Antibody variants against an excinuclease ATPase subunit

The target is an excinuclease ATPase subunit from Pseudomonadota: MKFLTLLLSATLFLVAPEAYSRDTAHNFSIQDALQSSDFKEKLDPSIRLYFGKQGHSKVKHSYGNVSTNKKTNAFNKKDEEACRWVLLSALISLQQRAKKDGGNAVINITSNYKKKKMSSTSEYECHAGNILAGVALTGDIVILAK

The starting binder is an antibody Fv: VH: QVQLQESGPGLVKPSETLSLTCTVSGFIDDDYAYHWVRQAPGKGLEWLGVIDHKGTTSYNTPFTSRLTISVDTSKNQFSLKLSSVTAADTAVYYCARTDLDDDTHWGQGTLVTVSS VL: EIVLTQSPDFQSVTPKEKVTITCRASQSVSTDLHWYQQKPDQSPKLLIKHASTLVSGIPSRFSGSGSGTDFTLTINSLEAEDAATYYCQQDKSLPLTFGQGTKLEIK

Co-folded model of the target and the binder:
Amino acid sequence: MKFLTLLLSATLFLVAPEAYSRDTAHNFSIQDALQSSDFKEKLDPSIRLYFGKQGHSKVKHSYGNVSTNKKTNAFNKKDEEACRWVLLSALISLQQRAKKDGGNAVINITSNYKKKKMSSTSEYECHAGNILAGVALTGDIVILAK
Amino acid sequence: QVQLQESGPGLVKPSETLSLTCTVSGFIDDDYAYHWVRQAPGKGLEWLGVIDHKGTTSYNTPFTSRLTISVDTSKNQFSLKLSSVTAADTAVYYCARTDLDDDTHWGQGTLVTVSS
Amino acid sequence: EIVLTQSPDFQSVTPKEKVTITCRASQSVSTDLHWYQQKPDQSPKLLIKHASTLVSGIPSRFSGSGSGTDFTLTINSLEAEDAATYYCQQDKSLPLTFGQGTKLEIK
Repeated sequence: MKFLTLLLSATLFLVAPEAYSRDTAHNFSIQDALQSSDFKEKLDPSIRLYFGKQGHSKVKHSYGNVSTNKKTNAFNKKDEEACRWVLLSALISLQQRAKKDGGNAVINITSNYKKKKMSSTSEYECHAGNILAGVALTGDIVILAK
Repeated sequence: QVQLQESGPGLVKPSETLSLTCTVSGFIDDDYAYHWVRQAPGKGLEWLGVIDHKGTTSYNTPFTSRLTISVDTSKNQFSLKLSSVTAADTAVYYCARTDLDDDTHWGQGTLVTVSS
Repeated sequence: EIVLTQSPDFQSVTPKEKVTITCRASQSVSTDLHWYQQKPDQSPKLLIKHASTLVSGIPSRFSGSGSGTDFTLTINSLEAEDAATYYCQQDKSLPLTFGQGTKLEIK
């Protein structure tokens, strides 16, 4: 009985190396975030947003690639909750840049934390360090047809 | 290299308010959260609280009635006020900041002695 | 709040030996556990973050492992400069908490 208990403790230590974590990166659903009431209320519907290779109409003009990097406190918040707030902030920033440049859309929106790109049509990358949460995005400011 | 520097009186009388300031050589901005931690002589580390650049705080439970942490982004400073001090509040006080990757940088610490 | 209990409180060690320090959390912290070194009259220095990630500039003789409630800091070949007090710290939830410390002396 005591010998078996010691073996279980050793087994727990052996499992730990497989669970290496280098940072606090999470991939969360873009669609779930966009369907929330805060996103519907605060995003500008006149500036269309397309993640990764999501389909869009023909590009009439491009103002080039831009980036944004947003953070918020995560005090007493779950990781996805904090990440949604910071995603919203980042998307608003991209829309404001598009409006300033005279674009009507941001395409190829890609996660770009520390210049490491993660392109997805369905997920965004958020880094939640339990005290802070952050989203880094790039995208192309364009004028789309229609 | 960003540096954090604690400053304030090294001696405070019992029942008075301990007041410290941390000056950040860079900027106070949304890239970081800012902490106060203390260490009584010969004892371990005790987290006091955290503040963000907007002034949002969270305090360790024993200190919620006595502790105020504040930030002045125009001076690149954040501050600690601990009221009604006793000898038990004698400690080295550290300021620190944590980034999104959980890298934390500490000031050098300042000893505050509570004595008559 | 989450209590961290380190073992041992104190260890006297010969250079070149392998040293192991453990930290047990009162509830799961996943991998949100960090290790600090503190030398006399100095501020704490972050060694390991997220249980096992070595901080830039820290010697490779330091390593960390574990998840959930049981964590280990290892010094594979102790050097004289490693004499210090070591703390584990969790940031899974507020308030942030530290272990009581492990003082490491060189024989």

Binder residues carry H: or L: for the heavy or light chain, numbered sequentially along each, and target residues have no prefix. The site combines strand residues, including Lys71, Asn73 and Leu132, with loops bearing Arg22, Phe75, Tyr113, Lys114, Asn130 and Ile131. All structures and outcomes here come from prediction, not measurement. Each mutant is made from the best design so far, called the baseline, and compared with it.

The first mutant changes H:Thr56 to Asn and L:Asp32 to Gly. The threonine rests against Phe75, and the aspartate hydrogen-bonds to Asn130. With these installed, the binder is predicted to be inferior, so the baseline stays. Both new residues only graze the target, and L:Leu96 loses Ile131. Glycine has no side chain to offer Asn130, which may explain part of the loss.

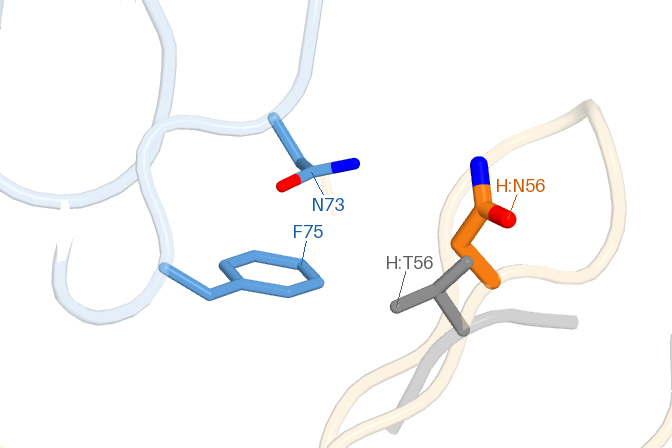
H:Thr56 to Asn near Asn73 and Phe75, with the old side chain gray, the new one orange and target residues blue. Only one of the repeated predictions is pictured each time, with dashes for its possible hydrogen bonds; a bond that most other predictions lack is treated as absent in the text.

The next changes H:Asp101 to Glu and L:Leu94 to Phe. The aspartate forms a hydrogen bond with Tyr113 and a salt bridge with Lys114, while the leucine lies against Phe75. The computed outcome is positive for binding, and both mutations join the baseline. Glutamate keeps both polar interactions, phenylalanine covers Asn76 as well as Phe75, and H:Thr98 now meets Ile131. The broader aromatic surface or the longer acid could be responsible.

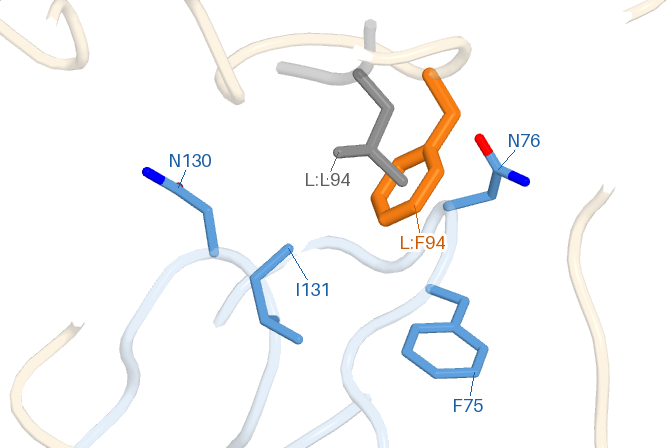
L:Leu94 to Phe near Phe75, Asn76, Asn130 and Ile131.

Now take L:Asp32 to Trp with L:Phe94 to Thr. In this baseline the aspartate pairs with Arg22 as well as bonding to Asn130, and the phenylalanine covers Phe75 and Asn76. The binder ends up with far worse predicted binding, and the pair is dropped. No reliable pose emerges, so new contacts cannot be read. Losing a charge at one position and an aromatic face at the other could both matter.

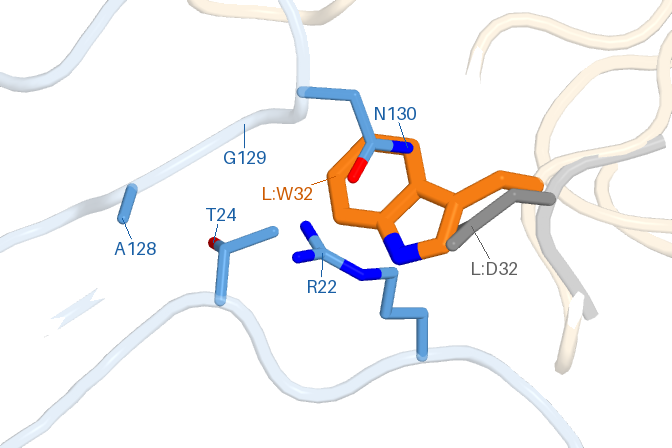
L:Asp32 to Trp near Arg22 and Asn130, overlaid on the baseline pose.

Another mutant combines H:Tyr32 to Val with L:Asp32 to Glu. The tyrosine only brushes Leu132, whereas the aspartate engages Arg22 and Asn130. Once these are in the sequence, affinity is expected to be much lower, and neither is kept. The binder cannot be placed with confidence. Glutamate preserves the charge, so its extra length may be a poor fit, or the tyrosine may support its own loop.

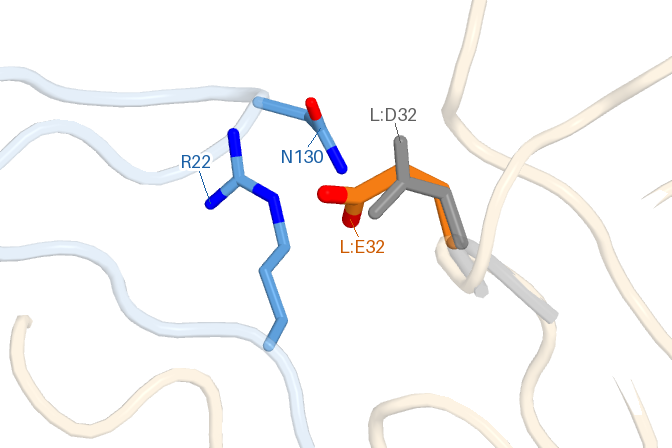
L:Asp32 to Glu near Arg22 and Asn130, overlaid on the baseline pose.

Next come H:Leu100 to Pro and L:Asp32 to Ile. The leucine nestles among Tyr113, His127, Leu132, Ala133 and Gly134, and the aspartate holds Arg22 and Asn130. With both installed, the modelled binder is far inferior, and the baseline stands. Its pose is uncertain. Proline may distort the third heavy-chain binding loop, and the isoleucine side chain can replace neither polar interaction.

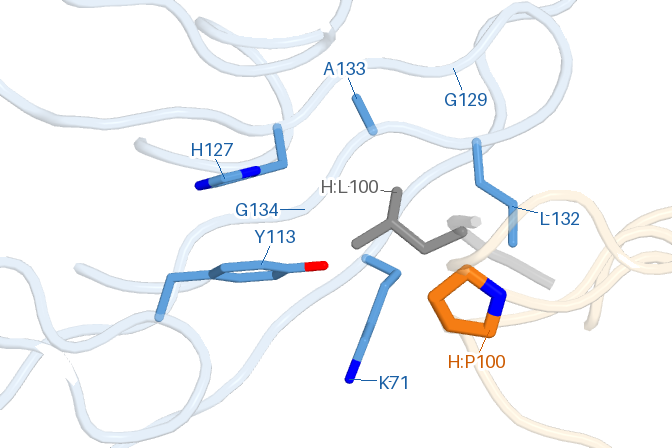
H:Leu100 to Pro near Tyr113, His127 and Leu132, overlaid on the baseline pose.

The following mutant changes H:Asp30 to Pro and H:Thr57 to Leu. The aspartate lies against Lys71 and hydrogen-bonds to its backbone, while the threonine skims Phe75. Against the baseline, the computed outcome is strongly negative, and both are discarded. Proline hardly reaches Lys71, leucine still only skims Phe75, and H:Asp52 and H:Ser58 lose contact with that ring. Losing the backbone bond may loosen the heavy chain's hold on this stretch.

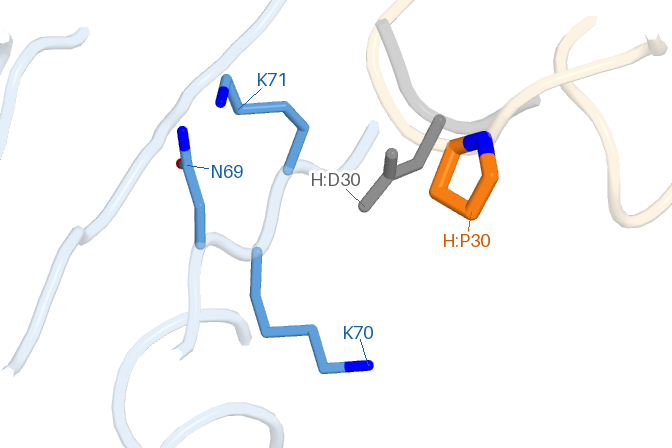
H:Asp30 to Pro beside Asn69, Lys70 and Lys71.

Consider L:His50 to Gly with L:Phe94 to Gln. The histidine leans on Arg22, and the phenylalanine on Phe75 and Asn76. This binder ends up binding far worse in the prediction and is set aside. There is no dependable pose to inspect, but removing both rings plausibly costs packing surface on separate target loops.

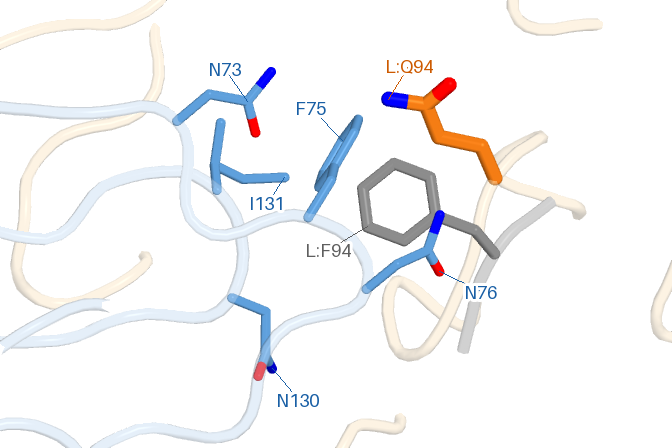
L:Phe94 to Gln near Phe75, Asn76 and Ile131.

Then come H:Asp52 to Arg and L:Ser52 to Asp. The heavy-chain aspartate hydrogen-bonds to Asn73 and touches Phe75, while the serine grazes Tyr20 and Ser21. Once both are in place, predicted affinity is far lower, leaving the baseline unchanged. The binding geometry is unresolved. A long, positive arginine probably fits badly where a short acid accepts a hydrogen bond, though the new light-chain charge may contribute.

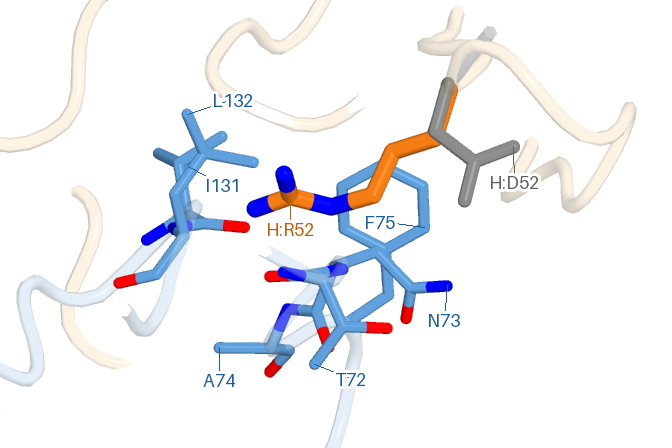
H:Asp52 to Arg near Asn73 and Phe75, overlaid on the baseline pose.

Another pairing is H:Thr56 to Leu with H:Glu101 to Trp. Here the threonine makes only glancing contact with Asn73 and Phe75, and the glutamate bonds to Tyr113 and Lys114. With these installed, the binder is expected to be much inferior, and neither carries forward. No pose is trustworthy. Tryptophan cannot form the salt bridge, a likely cost, and its bulk may add to the problem.

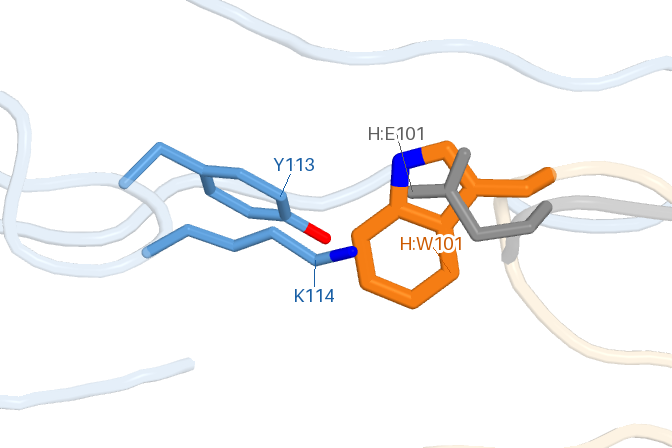
H:Glu101 to Trp beside Tyr113 and Lys114.

The next mutant changes H:Leu100 to Ile and L:Ser30 to Tyr. The leucine occupies the patch around Tyr113 and Leu132, while the serine has no consistent partner. The computed outcome is positive for binding, making this the baseline. Isoleucine keeps Leu132 and Ala133 and adds Lys71, but gives up Tyr113, His127 and Gly134. The new tyrosine reaches the target's Tyr20. That aromatic contact is a plausible source of the gain, although neither mutation is tested alone.

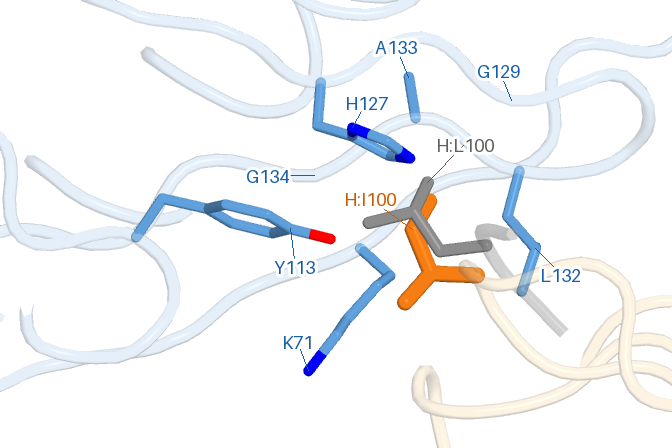
H:Leu100 to Ile near Lys71, Tyr113, Leu132 and Ala133.

Now H:Lys54 to Gln accompanies H:Ile100 to Leu. The lysine has no stable target contact, and the isoleucine touches Lys71, Leu132 and Ala133. The binder ends up with better predicted binding, and both enter the baseline. The restored leucine trades Lys71 for Tyr113, and glutamine finds no steady partner. Ile131 gains contact with L:Asp91 while losing L:Phe94 and L:Leu96. Leucine may fit better, or shedding a positive charge may suit this lysine-bearing site; the contacts do not settle it.

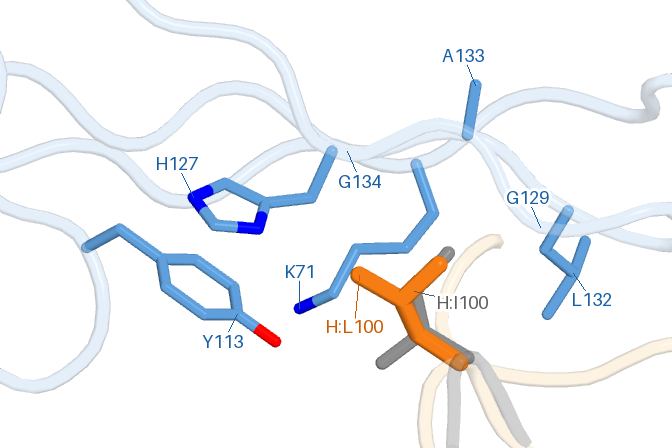
H:Ile100 to Leu near Lys71, Tyr113, Leu132 and Ala133.

Next are H:Asp30 to Phe and L:Asp91 to Leu. The first aspartate bonds to the Lys71 backbone, and the second makes a backbone hydrogen bond with Asn130 and touches Ile131. Once these are in the sequence, modelled affinity is much lower, so the baseline holds. Phenylalanine lies against Asn69 and Lys71, and leucine against Asn130 and Ile131. Both hydrogen bonds vanish, as does the one from H:Ser58 to Asn76. Added packing apparently cannot make up for them.

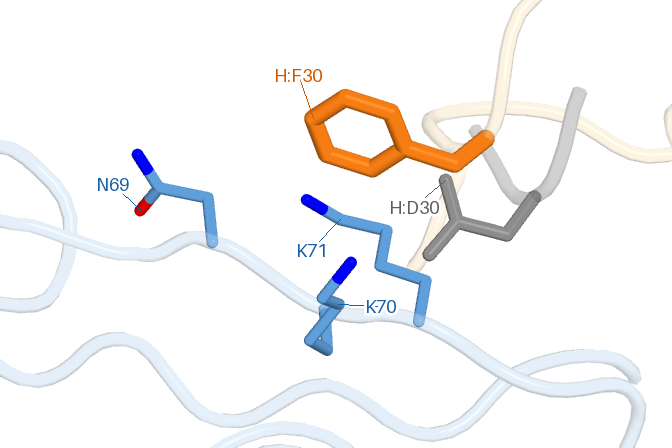
H:Asp30 to Phe beside Asn69, Lys70 and Lys71.

A further mutant changes H:Thr98 to Phe and L:Thr31 to Ser. The heavy-chain threonine now just brushes Ile131 and Leu132, and the light-chain one rests on Ser21. With both installed, the binder is predicted to be far inferior and is not kept. Its placement is uncertain. Phenylalanine may be too large for the space, while serine lacks a methyl group that may help against Ser21.

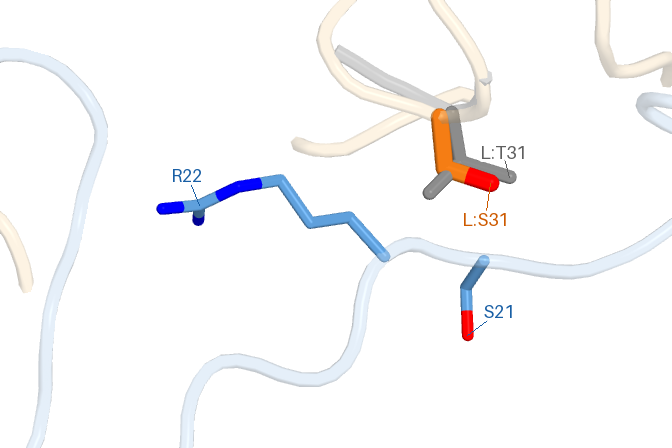
L:Thr31 to Ser near Ser21 and Arg22, overlaid on the baseline pose.

Take also H:Thr98 to Glu with L:Lys92 to Leu. The threonine lightly touches Ile131 and Leu132, as the lysine does Asn130. The computed outcome is strongly negative, and the baseline remains. No reliable pose results, and such faint original contacts do not explain the drop. One possibility is that glutamate buries a charge beside hydrophobic residues.

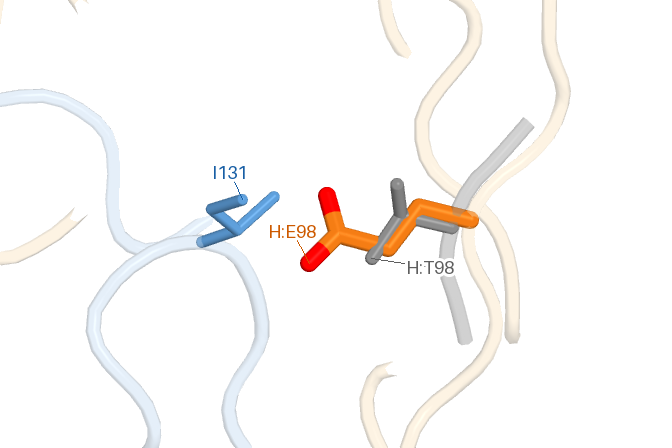
H:Thr98 to Glu near Ile131, overlaid on the baseline pose.

The best design in the series is therefore the standing baseline: VH: QVQLQESGPGLVKPSETLSLTCTVSGFIDDDYAYHWVRQAPGKGLEWLGVIDHQGTTSYNTPFTSRLTISVDTSKNQFSLKLSSVTAADTAVYYCARTDLEDDTHWGQGTLVTVSS VL: EIVLTQSPDFQSVTPKEKVTITCRASQSVYTDLHWYQQKPDQSPKLLIKHASTLVSGIPSRFSGSGSGTDFTLTINSLEAEDAATYYCQQDKSFPLTFGQGTKLEIK

It differs from the start by H:Lys54 to Gln, H:Asp101 to Glu, L:Ser30 to Tyr and L:Leu94 to Phe. It is predicted to bind far better than the start, with a confidently modelled interface in which L:Tyr30 lies against Arg22.

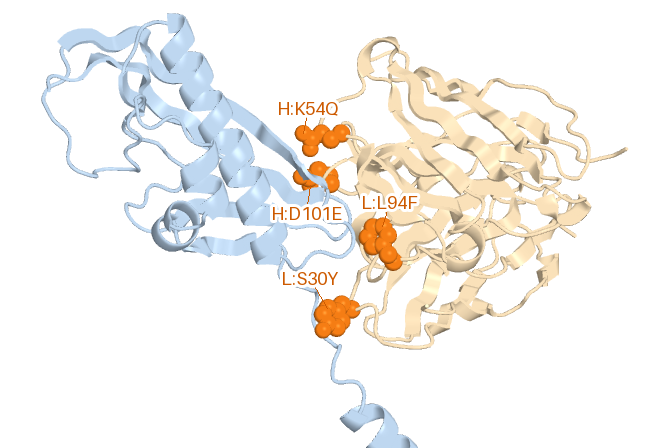
The final complex, with the target pale blue, the binder pale orange and side chains that differ from the start as orange spheres.

For this target, the predictions favor hydrophobic contacts surrounded by well-placed acids. The hydrophobic part is leucine at H:100 against Tyr113, Leu132 and Ala133, and phenylalanine at L:94 joining H:Ala33 and H:Val50 around Phe75. The acids are H:Asp30 and H:Asp31 at Lys71, H:Asp52 at Asn73, H:Glu101 at Tyr113 and Lys114, and L:Asp32 and L:Asp91 at Asn130. At the edges, the favored design has tyrosine at L:30 and neutral glutamine at H:54.

The predictions disfavor swapping the tested acids for bulky or nonpolar residues, placing proline at H:30 or H:100, making L:94 polar, and putting a large or charged side chain at H:98. Every mutant that replaces L:Asp32 ranks lower, even with glutamate. Because the mutations all come in pairs, these preferences are inferences, firmest where different substitutions at a position point the same way.